Designing an antibody against a cysteine-rich CPCC protein

How does an antibody grip a surface that mixes acidic side chains, aromatic rings and glycine-rich loops? Carboxylates are costly to take out of water, rings need a close fit, and glycine offers only backbone. A bacterial cysteine-rich CPCC protein poses all three problems.

The target sequence is: MFYPCPCCGYLTRIEEEHGTYGICPVCYWEDDELQYREPDLPGGANDESLNEARVHFKKCGACAPMFVNDVRKPLPDEIPINNKK

The starting antibody Fv is: VH: DVQLQESGPSLVKPSQTLSLTCSVTGDSISNSGWSWIRKFPGNRLEYMGYVRLFGHTKYNPSLKSRISITRDTSKNQYYLDLNSVTTEDTATYYCANRSLKYWGQGTLVTVSA VL: DIVLTQSPATLSVTPGNSVSLSCRASQSVSLYVHWYQQKSHESPRLLIKYTKKSLSGIPSRFSGSGSGTDFTLSINSVETEDFGMYFCQQVRNSILTFGGGTKLEIK

The predicted pose of the binder on its target:
């Protein structure tokens, strides 16, 4: 059972609980509990806030531009069934 | 539960490289960060750095030219190399996960001529 | 770099009394402070994360408070097993720094 990354929305997380410091291989978002609960909060485990990281992901494919060449496309089973909306 | 165990030499000569291994059981090291911390005589703790997904690292600036943290996901291990050691590097070395919830037992490394 | 200053360096207390341990950051760390206990010959034990969130299994006599630059660990009715070192840690940036520690010892 995989759970969605709060930055990119792909099913890359193995634990439902947030705050594990797991890193999403699709967007490189690090799972910081406070940044998850307060999406405008910068300067936690991630320099960008969650909302800033979401904008970066839509624009360049990673939570921050510096990671664009490190991340990968989602695997087929990481794509939510309803991702066609 | 995640368990961590440090291994490596207990005595290193000045100017040599201190090399330690952390073996991790109970979780895969692939998708998160893994840390090295040391405790000096006198009880001061120093966060040395971590390695994470894709081999990205972050190092304490006080160590930046001397430290290397690497990993081997096939062995579920990660490593510390500290170059050009001096007696001031004598400490108990701990491995720990990124959140510092899970720690190894620590290994004392003495740097002595 | 963010510097954490813990005070006092040593705190002597009679079991049953309550104590407060101070941690002051050189710049704001918001709520990004953790607290650890380390007893002799043991690894550090995470007590409190993000200023006030206790981990499972931590006795309720431990609590944390503060924000920004000024943080406190409180121990109500100290027990003999509580003696040891206490460290604060900032986790706001990726190089996590520790305070110098407070030694809690029997009076």
């Amino acid at each position: 059972m995989f759970y969605p990354c709060p930055c990119c929305g792909y099913l890359t997380r193995i634990e439902e609980e947030h705050g594990t410091y797991g890193i999403c291989p699709v967007c490189y978002w690090e799972d910081d509990e406070l940044q998850y609960r307060e999406p405008d909060l910068p300067g936690g485990a991630n320099d960008e806030s969650l909302n800033e990281a979401r904008v970066h992901f839509k624009k360049c494919g990673a939570c921050a531009p510096m990671f664009v060449n490190d991340v990968r496309k989602p695997l087929p089973d990481e794509i939510p069934i309803n991702n066609k909306k | 539960d995640v368990q961590l165990q440090e291994s490596g030499p207990s005595l290193v000569k000045p100017s040599q490289t201190l090399s330690l291994t952390c073996s991790v059981t109970g979780d895969s090291i692939s998708n998160s960060g893994w840390s090295w911390i040391r405790k000096f005589p006198g009880n001061r703790l120093e966060y040395m750095g971590y390695v994470r997904l894709f081999g990205h690292t972050k190092y304490n600036p006080s160590l930046k030219s001397r430290i290397s943290i690497t990993r081997d996901t096939s062995k579920n291990q990660y490593y510390l190399d500290l170059n050009s050691v001096t007696t001031e590097d004598t400490a108990t070395y701990y491995c720990a996960n990124r959140s510092l919830k899970y720690w190894g037992q620590g290994t004392l490394v003495t740097v002595s001529a | 770099d963010i510097v954490l200053t813990q005070s006092p360096a040593t705190l002597s207390v009679t079991p049953g009394n309550s104590v407060s341990l101070s941690c002051r950051a050189s710049q704001s760390v918001s709520l990004y402070v953790h607290w650890y206990q380390q007893k002799s010959h043991e690894s550090p034990r995470l007590l409190i994360k993000y200023t006030k969130k206790s981990l499972s299994g931590i006795p309720s006599r431990f609590s944390g408070s503060g924000s920004g630059t000024d943080f406190t660990l409180s121990i109500n009715s100290v027990e003999t097993e509580d003696f040891g070192m206490y460290f604060c840690q900032q986790v706001r940036n990726s190089i996590l720094t520790f305070g110098g520690g407070t030694k809690l010892e029997i009076k």

Every structure and outcome here is a model's prediction, not a laboratory measurement. Binder residues are marked VH or VL and numbered sequentially along each chain, not by an antibody scheme. Each candidate is compared with the parent sequence, the best design so far. At the start, the model cannot place the antibody on the target with any certainty.

The first candidate, VH R98->N in CDR-H3, is predicted to be damaging. A long cation becomes a short neutral amide, which may suit an acidic surface less, but neither version docks reliably.

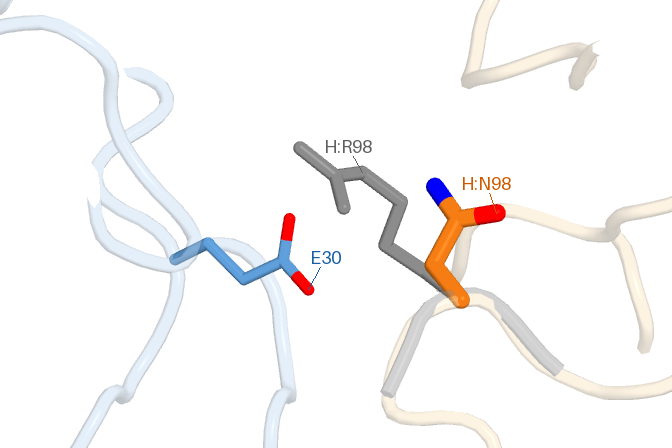
VH R98->N near target E30, with the old binder laid onto the new pose; close-ups show old side chains gray, new ones orange and target residues blue. Each close-up shows one of several predicted models, with close polar atoms joined by dashes; the description keeps to bonds found in a majority of the models.

VH F54->L, in CDR-H2, underperforms in silico. Leucine stays hydrophobic but gives up the flat ring. With the docking still uncertain, no particular contact can be blamed.

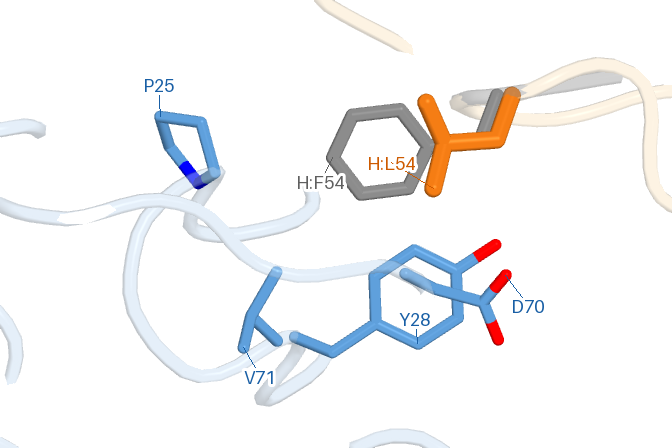
VH F54->L with target P25, Y28, D70 and V71.

VH R98->H is expected to reduce affinity. Histidine is shorter than arginine and mostly uncharged at neutral pH, so reach or charge may matter, though no dependable structure supports this.

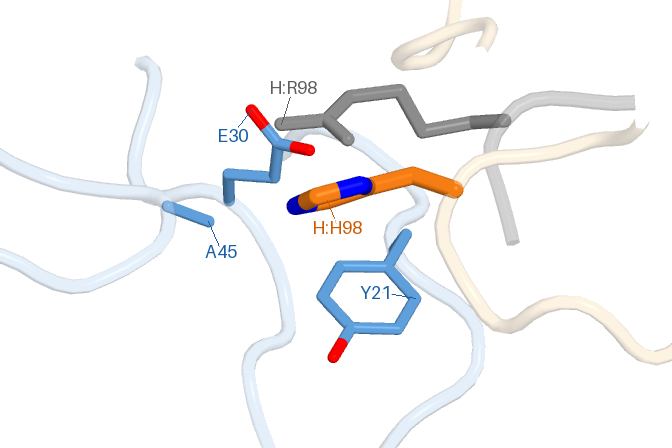
VH R98->H with target Y21, E30 and A45.

In CDR-L1, VL Y32->V is predicted to be tolerated, with no real gain. Trading a phenol for a small branched group leaves the complex unresolved, and the tyrosine stays.

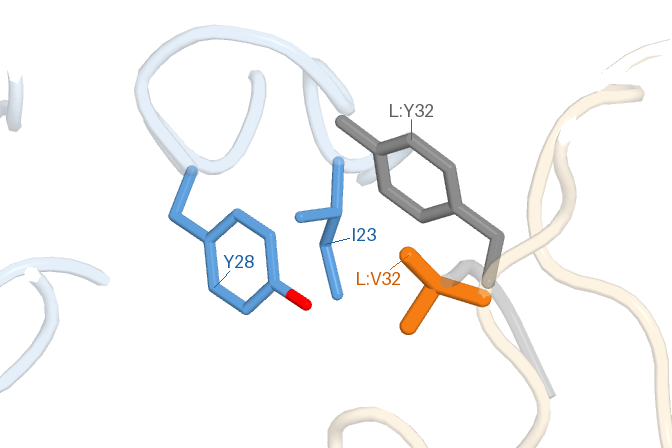
VL Y32->V near target I23 and Y28, with the old binder laid onto the new pose.

With VH R52->T, in CDR-H2, the candidate is expected to be a weaker binder. Threonine has neither arginine's length nor its charge, and no trustworthy docking emerges.

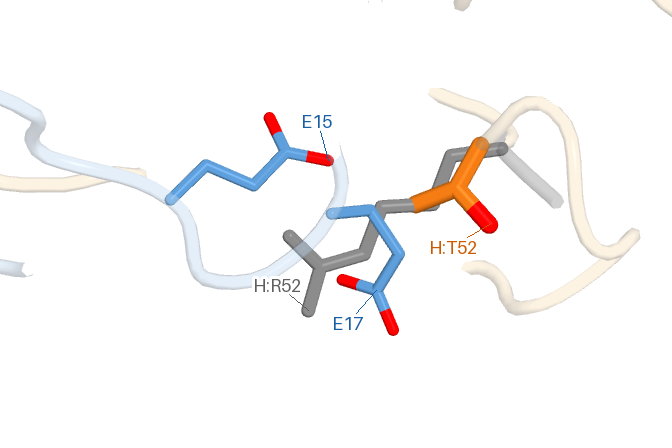
VH R52->T near target E15 and E17, with the old binder laid onto the new pose.

Reversing that charge, VH R52->E, also underperforms in silico. Repulsion from the acidic target is plausible, but there are no reliable contacts to check.

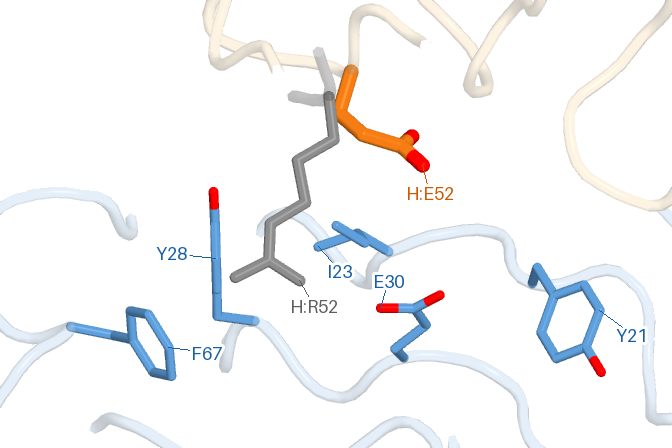
VH R52->E with target Y21, I23, Y28, E30 and F67.

VL K53->E, in CDR-L2, is expected to leave affinity about the same. This charge reversal does nothing to settle the docking, and it is not kept.

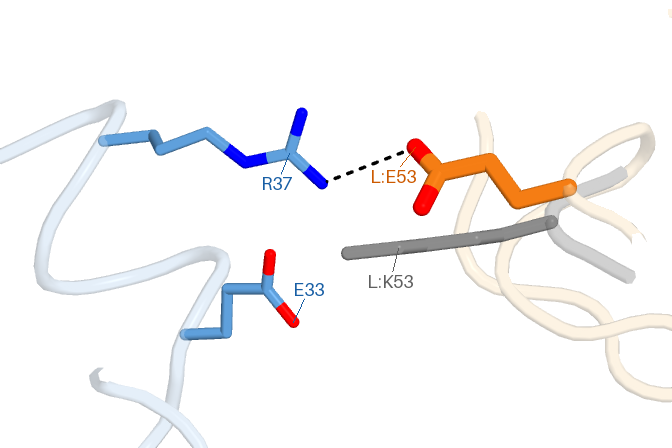
VL K53->E with target E33 and R37.

VH H56->F, in CDR-H2, is predicted to be damaging. The new ring lacks histidine's hydrogen-bonding nitrogens, although the uncertain structures leave the cause open.

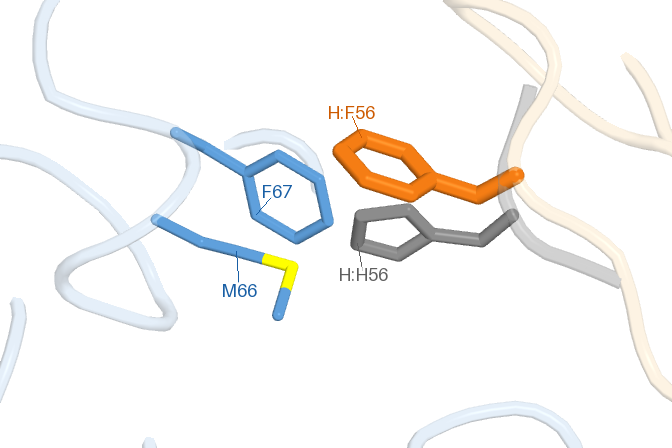
VH H56->F near target M66 and F67, with the old binder laid onto the new pose.

VL L96->F, in CDR-L3, is expected to enhance affinity greatly. The antibody now takes a well-defined position, with the new ring just grazing target Y21. So light a contact hardly explains the gain; perhaps the ring also steadies the neighbouring binder loops. This candidate becomes the parent sequence.

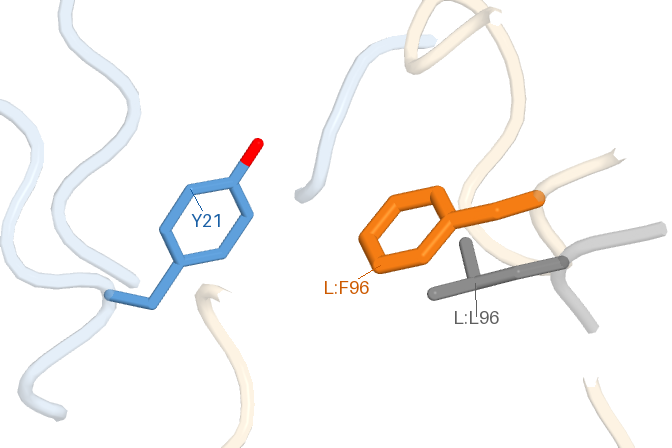
VL L96->F with target Y21.

Also in CDR-L3, VL R92->Y underperforms badly in silico. The parent's arginine hydrogen-bonds to the backbone of target P42 and G43, whereas the tyrosine version no longer docks convincingly. A flexible side chain probably fits beside this loop better than a rigid ring.

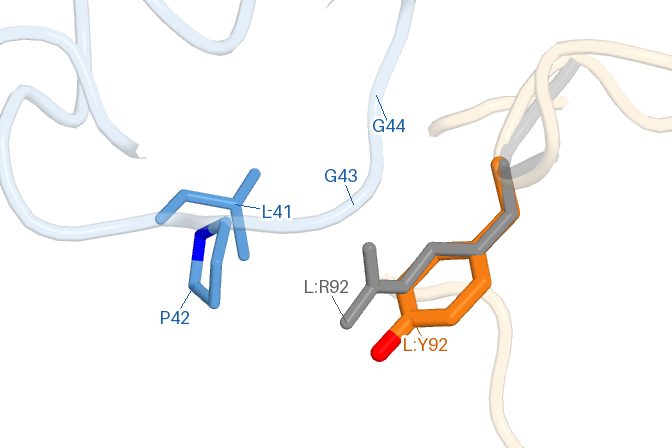
VL R92->Y near target L41, P42, G43 and G44, with the variant laid onto the earlier design's pose.

VH R98->M is expected to give a much weaker binder. The arginine lies against target Y21 and forms a salt bridge with target E30; with methionine, the defined complex disappears. Methionine is long but uncharged, so charge looks important, consistent with the asparagine and histidine results.

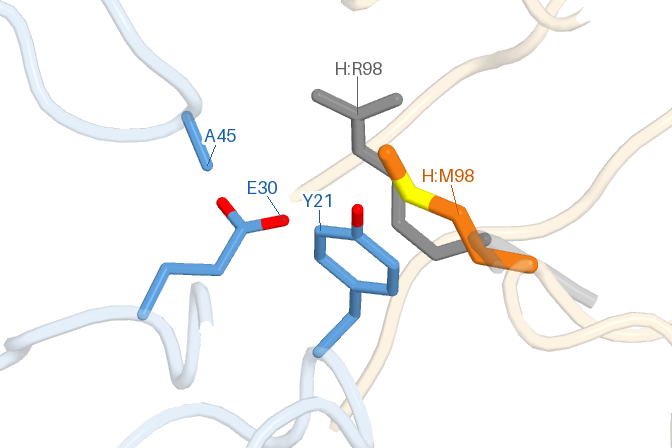
VH R98->M with target Y21, E30 and A45.

VH R52->K is predicted to be severely damaging. Arginine here packs against target I23 and Y28, hydrogen-bonds to that tyrosine and pairs with target E30. Lysine keeps the charge, yet the docking becomes unreliable. The likely requirement is the flat guanidinium group with its several donors, which threonine and glutamate also lack.

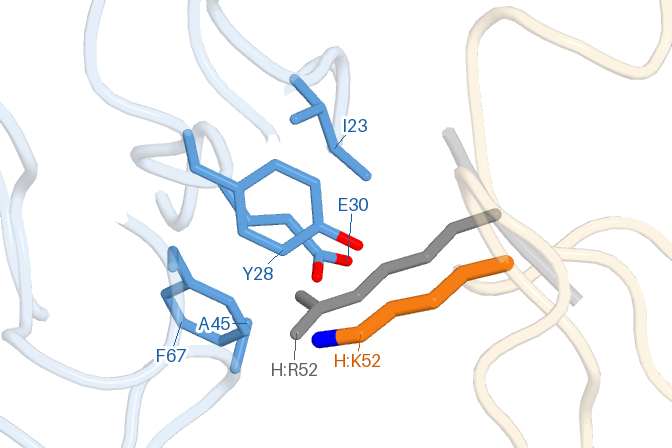
VH R52->K with target I23, Y28, E30, A45 and F67.

VL S94->G, in CDR-L3, outperforms the parent sequence in silico. Serine only brushes target G44 and A45, while glycine makes a main-chain hydrogen bond with target G44, and VL N93 gains another with target G43. Removing the side chain probably lets the two backbones meet. The candidate loses the VH H56 hydrogen bond to target Y28 and the VL K49 salt bridge to target E17, but the change is carried forward.

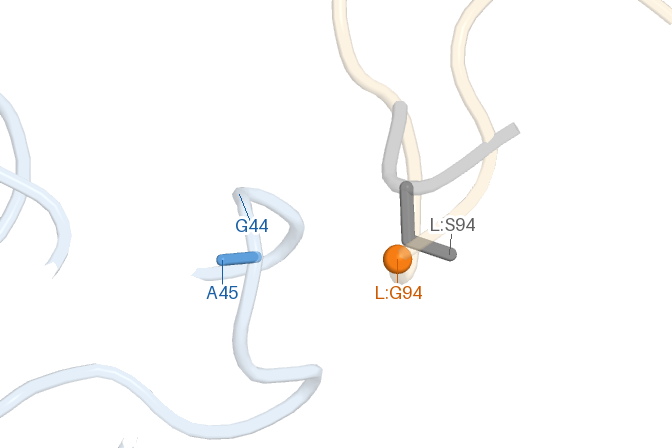
VL S94->G with target G44 and A45.

Tried on this new parent sequence, VL R92->Y is expected to reduce affinity sharply. The arginine now only skims target P42, G43 and G44, yet tyrosine again unsettles the whole complex. Lost hydrogen bonds therefore cannot be the full story, and the ring itself may be hard to accommodate.

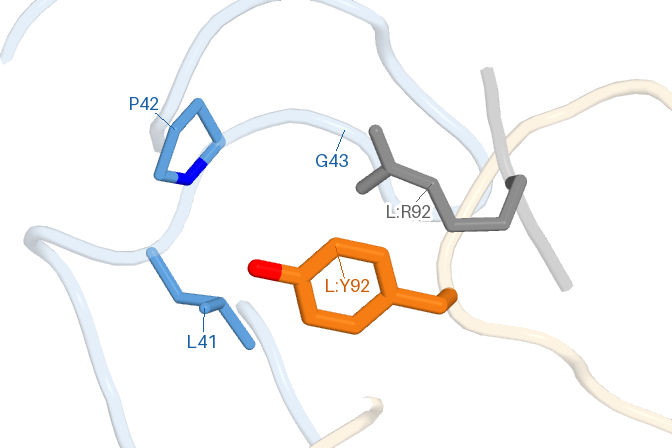
VL R92->Y near target L41, P42 and G43, with the variant laid onto the earlier design's pose.

In CDR-H2, VH L53->Y is predicted to be very damaging. Leucine rests against target I23, P25 and Y28, and its backbone hydrogen-bonds to that tyrosine. The variant has no dependable binding mode, suggesting that the larger ring crowds this patch.

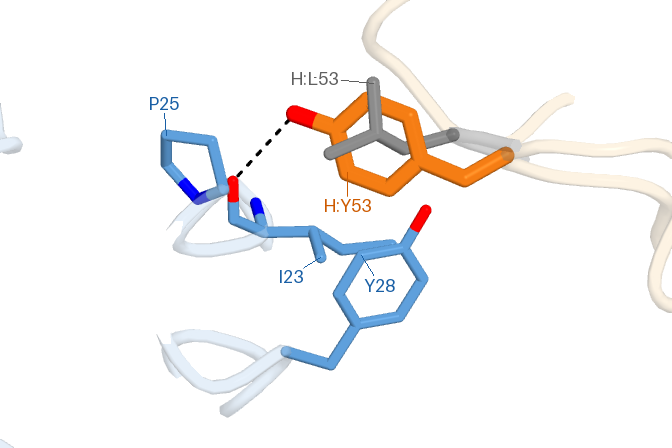
VH L53->Y with target I23, P25 and Y28.

At the same position, VH L53->P is expected to make a far stronger binder. Proline gives up target P25 but keeps the packing on target I23 and Y28 and the backbone hydrogen bond. VH Y50 now packs against and hydrogen-bonds to target E30, and VH K58 bonds to the backbone of target G44. Meanwhile VH R52 loses its hydrogen bond to target Y28, and VH F54 leaves target Y28 and V71. Compact, rigid proline may hold the loop in a better-fitting shape. This becomes the parent sequence.

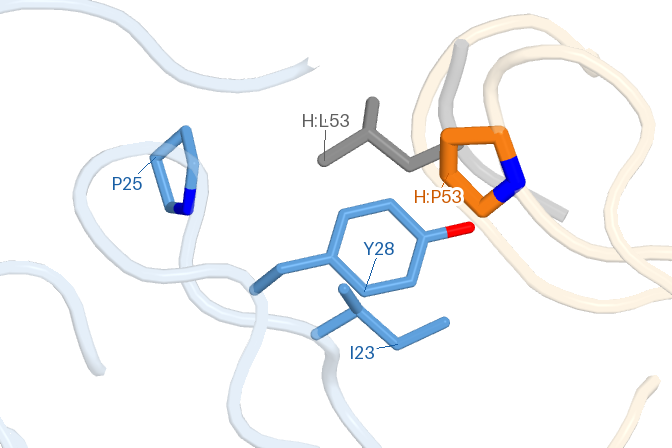
VH L53->P with target I23, P25 and Y28.

VL K53->E, applied to this parent sequence, is predicted to be tolerated without benefit. Lysine's salt bridge with target E17 disappears, glutamate finds no lasting partner, and VL Y50 loses its hydrogen bond to the backbone of target G19. These contacts seem to contribute little, perhaps because they are exposed to water. The lysine stays.

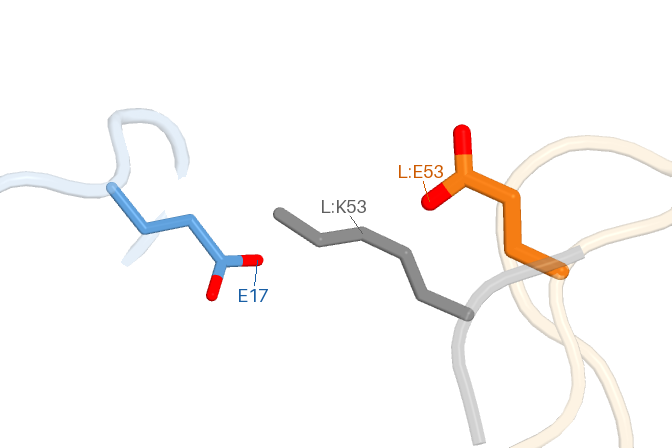
VL K53->E with target E17.

The best design overall combines VL L96->F, VL S94->G and VH L53->P. It is expected to be a much stronger binder than the start, and its modelled interface is well defined.

Its sequence is: VH: DVQLQESGPSLVKPSQTLSLTCSVTGDSISNSGWSWIRKFPGNRLEYMGYVRPFGHTKYNPSLKSRISITRDTSKNQYYLDLNSVTTEDTATYYCANRSLKYWGQGTLVTVSA VL: DIVLTQSPATLSVTPGNSVSLSCRASQSVSLYVHWYQQKSHESPRLLIKYTKKSLSGIPSRFSGSGSGTDFTLSINSVETEDFGMYFCQQVRNGIFTFGGGTKLEIK

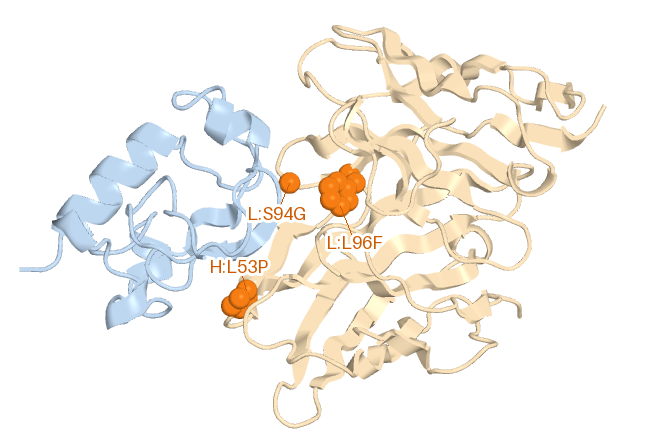
The whole final complex, with the target pale blue, the binder pale orange and side chains that differ from the start as orange spheres.

The predictions favor a binder built around target Y21, I23, Y28 and E30. They favor arginine at both VH R52 and VH R98, each pairing with the glutamate while packing on a tyrosine, with VH Y50 adding a hydrogen bond. They also favor an aromatic ring at VL F96 against target Y21, proline at VH P53 against target I23 and Y28, and glycine at VL G94 beside the target's glycine-rich loop.

Around this core, VH F54 and VH H56 meet target D70, the histidine through a hydrogen bond, and both fare better than the replacements tried before the docking settled. VH K58 pairs with target D47, though its contribution is untested, and the VL K53 salt bridge appears dispensable. The predictions argue against tyrosine in place of VL R92 or VH P53, and against replacing either central arginine, even with lysine in the case of VH R52.